User: Which surface of this bacterial AtuA-related protein does the minibinder cover?

Target: MPKVMLKDVCHARSGDKGDTVNLGLLCYDPADYDWVKQHVTAEAVLKHFAPLAKGPARRFELPNLSAFNFLIEHALDGGVTKALMIDGHGKGYSACLLEMMIDCDVAPKGLASRGHPGQPTGEAA

Starting binder: QFEDFEGVDPDTFKEMYRNIKSLLRWQAENGKFAELAKKRLKELKKIYKEYMEERGVEVEEEELDDD

Computed backbone of the complex, before any changes:
């Protein structure tokens, strides 16, 4: 059964406003959108950040962009002191999210092609 | 597609837009999907404008700038 690290499938960016973290998640390969949609749910994301983030978490889908956005409320629980484990401004949340390990029945199709996102390549898929 | 953003205030939506824009800009400069990313940046800007216009929020040209 494959284990896939999210950083191999997507890249991410985060920002914060108060105690709420906003995470953008973009599939490197559009073919992997449905795989990410299946595995990277709002519930899975909140669980990944537990117990630091209390939630609730909401996921917003951007299928035409092969992207998602997440809002995680109460994500900086315990204030600045606890947030030093990630980034008090929420920017470390994207790096942490990308470390998520996903147990799956089928590996994402774009990962099997082994193209590195953002790398200039001569590969046609 | 953005109808699913019910209850998201404009300031929060702007941050969502900025995050996705940044990711697409990076992808547009690199990799095998760079041309697709450029097309999607244009789509994202259209979506952002439509969201803000529906809510009566003025959009500055600097917010739409890829540069």
């Amino acid at each position: 059964m494959p284990k896939v690290m999210l950083k191999d499938v997507c890249h991410a960016r985060s920002g914060d406003k108060g105690d709420t973290v906003n995470l953008g998640l973009l599939c490197y390969d559009p073919a992997d959108y449905d795989w990410v949609k299946q595995h990277v749910t709002a519930e899975a994301v909140l669980k990944h950040f537990a117990p630091l983030a209390k939630g609730p978490a909401r996921r917003f889908e951007l299928p035409n962009l092969s992207a998602f956005n997440f809002l995680i409320e109460h994500a900086l629980d315990g204030g600045v002191t606890k947030a030093l484990m990630i980034d008090g401004h929420g920017k470390g949340y994207s790096a942490c999210l990308l470390e998520m390990m996903i147990d799956c029945d089928v590996a994402p199709k774009g990962l099997a092609s082994r193209g590195h996102p953002g790398q200039p390549t001569g590969e046609a898929a | 597609q953005f109808e699913d953003f019910e209850g998201v205030d404009p300031d929060t939506f702007k941050e969502m837009y900025r995050n996705i824009k940044s990711l697409l800009r990076w992808q547009a400069e690199n990799g095998k999907f760079a041309e697709l990313a450029k097309k999607r940046l244009k789509e994202l800007k259209k979506i952002y404008k439509e969201y803000m216009e529906e809510r009566g929020v003025e959009v500055e040209e600097e917010e739409l700038d890829d540069d």

Model: Mainly the face of a sheet, including target H11, R13, N22, L26, F60 and L71. The binder's first helix lies across it, and its second reaches target P30 and L65. All structures and outcomes here reflect a computational model's picture of the interface, with nothing measured in a laboratory.

User: Take S22->I/K32->L first. Binder S22 rests against target R13, while K32 has no steady partner.

Model: The predicted effect is neutral, so the starting design remains the parent, the best so far. I22 keeps the R13 contact, and L32 reaches target R114 and G118. Binder N19 and Q27 each lose a hydrogen bond, perhaps offsetting that gain.

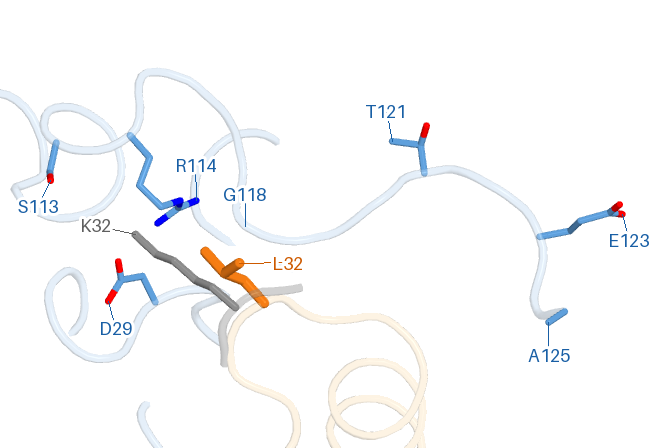
K32->L near target R114 and G118, with the old side chain gray, the new one orange and target residues blue. In every panel, a dashed line is a polar contact in that particular model; a bond that most other predictions lack is treated as absent in the text.

User: What about D11->E? This first-helix aspartate forms a salt bridge with target K17.

Model: Predicted binding is essentially unchanged, and the parent stays. The longer glutamate only grazes K17, suggesting that the bridge matters little here.

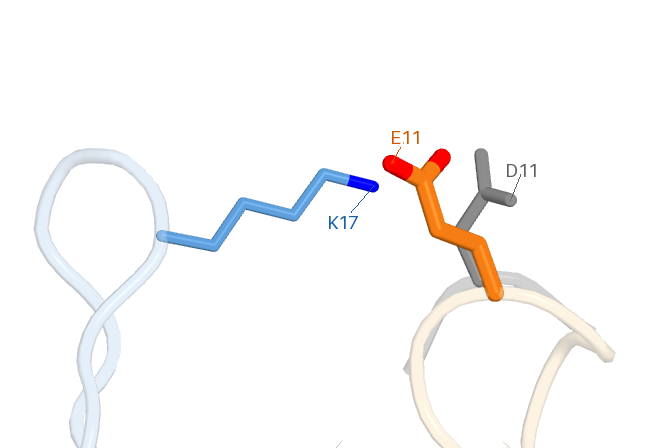
D11->E beside target K17.

User: And D9->E/M16->R? Binder D9 brushes target K17 from a loop, and M16 lies against target F60, N69 and L71.

Model: This variant is far inferior by the score, and the model cannot place it confidently. A charge on that largely hydrophobic patch is a plausible cause, though the two substitutions cannot be separated.

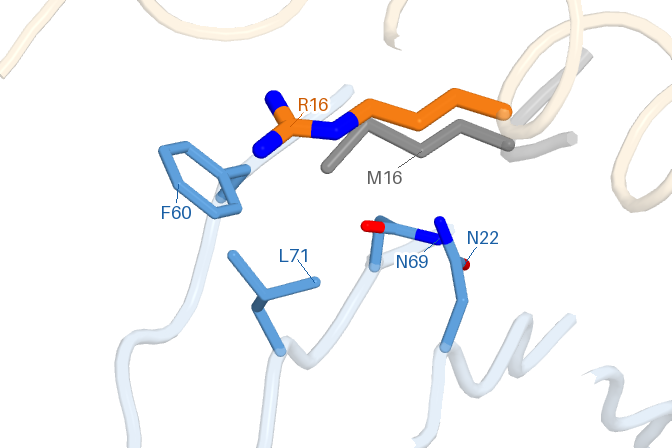
M16->R with target F60, N69 and L71.

User: Binder L24, in the first helix, meets target L26. What does L24->F do?

Model: Predicted binding is weaker. The ring touches target L65 as well as L26, but may be too bulky to fit comfortably.

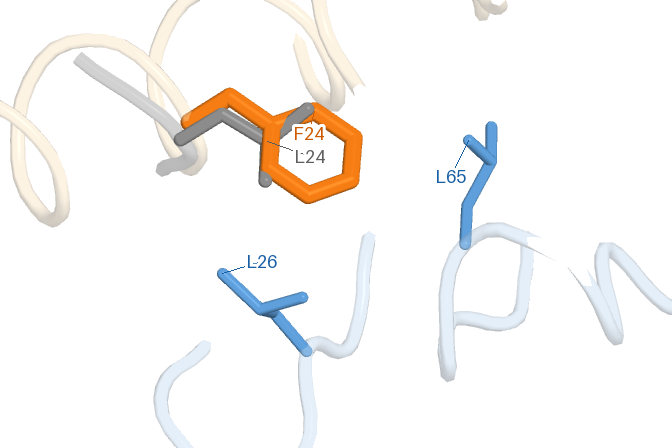
L24->F with target L26 and L65.

User: And L24->Q, at that same contact with target L26?

Model: The predicted effect is negative. Glutamine makes only glancing contact with target L26 and L65. Taken with phenylalanine, this suggests that both leucine's shape and its nonpolar character matter.

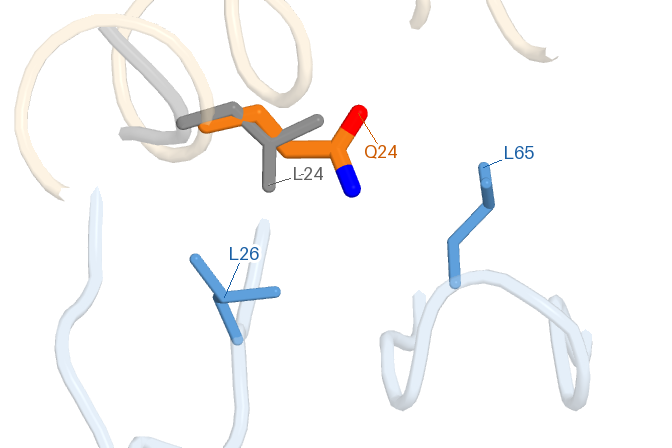
L24->Q with target L26 and L65.

User: How does I20->S fare? The first-helix isoleucine sits against target G24 and L62.

Model: Predicted binding is much weaker. Serine hydrogen-bonds to target N69, which probably cannot repay the lost hydrophobic packing. Target glycine has no side chain, leaving room that isoleucine can fill.

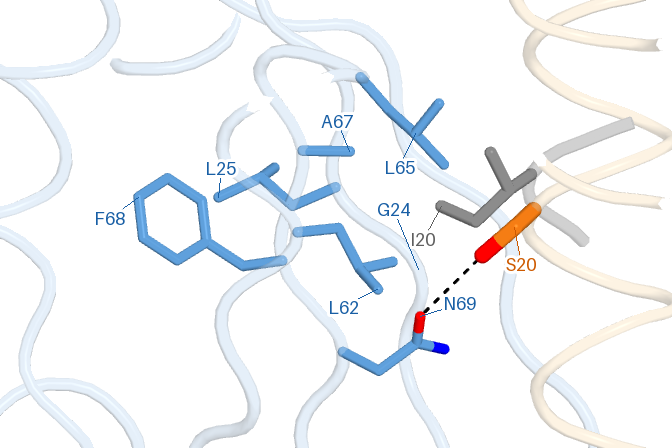
I20->S near target G24, L62 and N69.

User: Next is E6->A, in the binder's opening loop, where E6 makes a backbone hydrogen bond to target R58.

Model: It is superior by the score and becomes the parent. Alanine has no steady target contact, but binder T12 and E15 now engage target N22, and W26 meets target Y28. Binder Q27 and F33 lose their Y28 contacts. The benefit may be indirect, through a shift in how the helix sits.

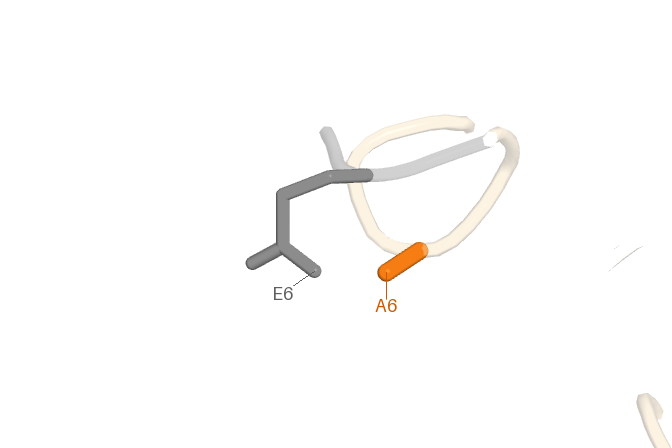
E6->A, with no target residue close enough to draw.

User: Binder W26 now leans on target H11 and Y28. What happens with W26->Q?

Model: The predicted effect is negligible, and the parent is kept. Glutamine retains H11, while binder Q27 and F33 regain Y28, so the large ring seems dispensable.

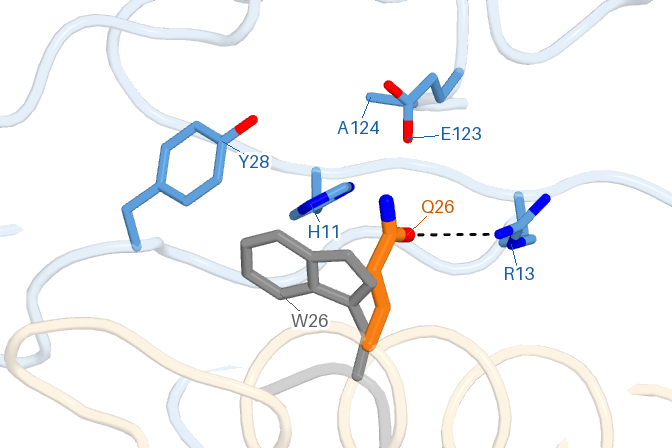
W26->Q with target H11 and Y28.

User: What of F33->Y? This residue between the binder's helices covers target D29 and P30.

Model: The variant is inferior by the score. Tyrosine adds contact with target Y28 and a hydrogen bond to D29. However, binder Q27 loses its bonds to target H11 and C27, and T12 its bond to target N22, which may outweigh the additions.

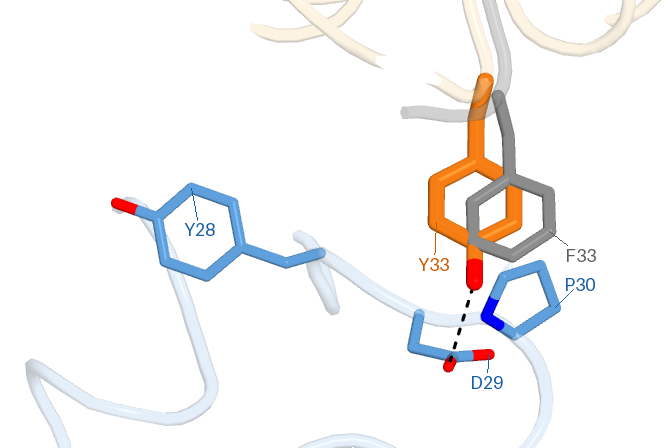
F33->Y with target Y28, D29 and P30.

User: Consider A6->E/F33->D. Binder A6 has no steady partner, and F33 has target D29 and P30.

Model: Predicted binding weakens. E6 recovers its bond to target R58, while D33 makes no lasting contact. Repulsion from target D29 could contribute, but the variant also undoes a favorable substitution, so neither takes the blame alone.

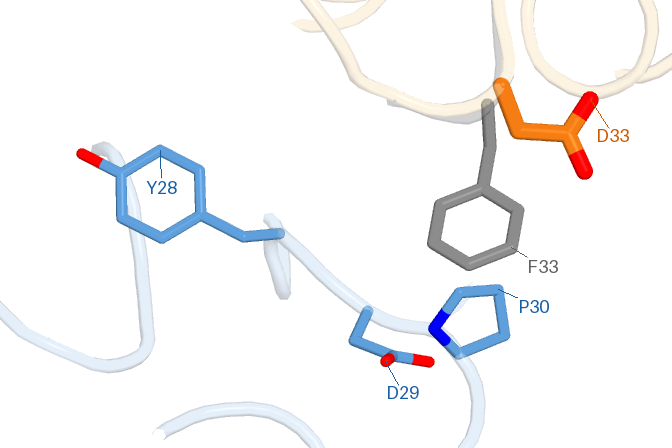
F33->D with target Y28, D29 and P30.

User: How about M16->L, where methionine touches target F60, N69 and L71?

Model: The predicted effect is negative. Leucine keeps those partners and adds target N22, but binder T12 and E15 lose N22. Its branched shape may disturb the helix's seating.

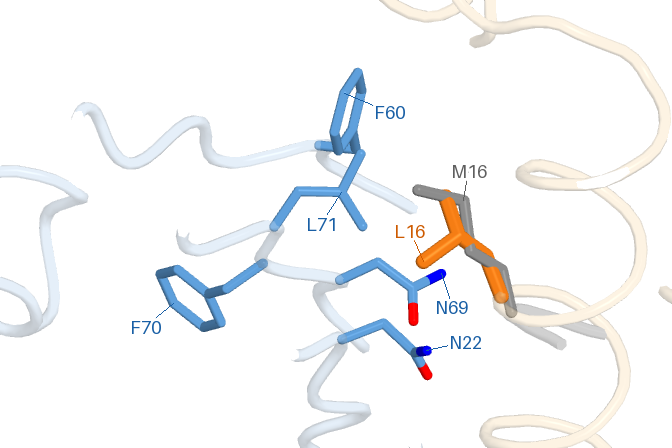
M16->L with target N22, F60, N69 and L71.

User: Then F33->M, replacing the ring over target D29 and P30?

Model: Predicted binding is weaker than the parent's. Methionine touches the same residues, yet binder Q27 loses its bonds to target H11 and C27, as in the tyrosine and aspartate variants. Phenylalanine may help hold that end of the helix in place.

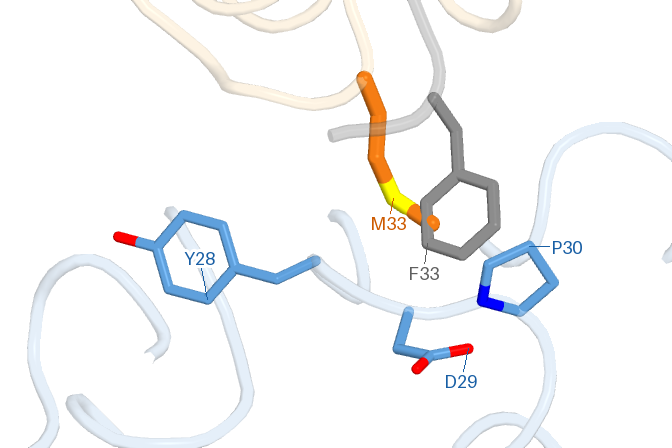
F33->M with target Y28, D29 and P30.

User: What does F5->W/L23->F do? Binder F5 lies on target F60 and L62, and L23 nestles among target H11, A12, R13 and G24 through L26.

Model: The predicted effect is strongly negative, with no reliable placement of the binder. Both side chains grow, and crowding around the enclosed L23 is plausible, though neither substitution is tested alone.

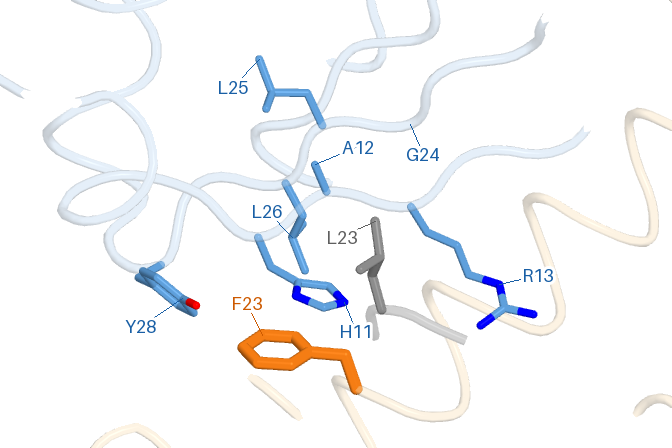
L23->F among target H11, A12, R13, G24, L25 and L26.

User: And M16->F, on the patch of target F60, N69 and L71?

Model: It is level with the parent by the score and is not adopted. The ring keeps methionine's partners. Binder T12 and E15 lose target N22 here too, so that loss alone cannot explain leucine's result. Side-chain shape probably matters.

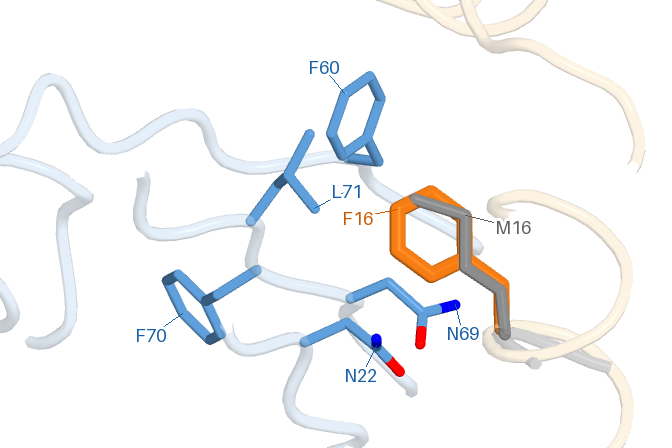
M16->F with target F60, N69 and L71.

User: What about D11->E/R40->K? Binder D11 pairs with target K17. R40, in the second helix, contacts target L65 and hydrogen-bonds to S66 and the N64 backbone.

Model: Predicted binding is stronger, making this the new parent. E11 holds the salt bridge, and K40 keeps L65 and S66 but releases N64. The contacts do not explain the gain. D11->E was neutral on an earlier parent, which hints at lysine or the combination, but R40->K is never isolated.

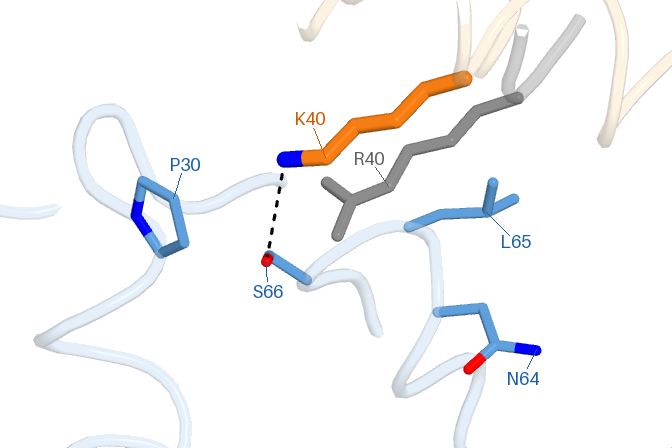
R40->K with target N64, L65 and S66.

User: Binder E15 touches target G15 and N22. How does E15->Q compare?

Model: Predicted binding holds steady, so the parent stands. Glutamine keeps only N22, and the negative charge appears unnecessary.

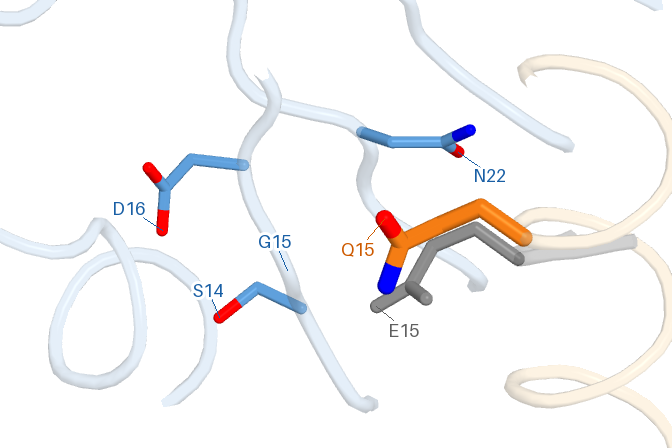
E15->Q with target G15 and N22.

User: And Q27->R? This first-helix glutamine rests on target L26 and hydrogen-bonds to H11 and the C27 backbone.

Model: It is markedly inferior by the score. Arginine bonds to the backbone of target C27 and Y28 and lies against Y28, giving up H11 and L26. The longer, charged side chain probably overshoots a site that suits glutamine.

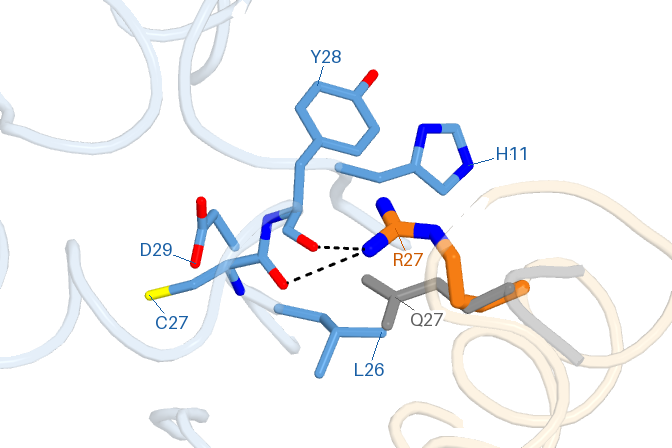
Q27->R with target H11, L26, C27 and Y28.

User: Which design is best overall?

Model: The one carrying E6->A/D11->E/R40->K. It is far superior to the start by the score, with a confidently predicted interface.

Final binder: QFEDFAGVDPETFKEMYRNIKSLLRWQAENGKFAELAKKKLKELKKIYKEYMEERGVEVEEEELDDD

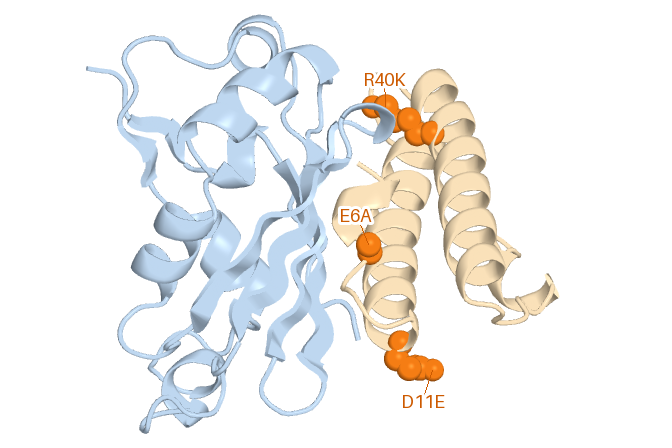
The final complex, with the target pale blue, the binder pale orange and side chains that differ from the start as orange spheres.

User: So what does this target want from a binder?

Model: The predictions favor a first helix that presents well-fitted nonpolar side chains to the sheet: methionine or phenylalanine at binder position 16, isoleucine at 20 and leucine at 24. Binder L23 and the loop's F5 are best left alone, although the evidence covers them only as a pair.

Around that core, they favor binder Q27 bonding to target H11 and C27, F33 over target P30, and alanine over glutamate at position 6. Binder E11 near target K17 and K40 near target L65 and S66 help as a pair. Binder positions 15 and 26 tolerate glutamine.

They disfavor small or polar replacements at binder positions 20 and 24, extra bulk at 24, leucine at 16, arginine at 27 and probably any charge at 16. An added hydrogen bond or contact does not by itself make predicted binding stronger.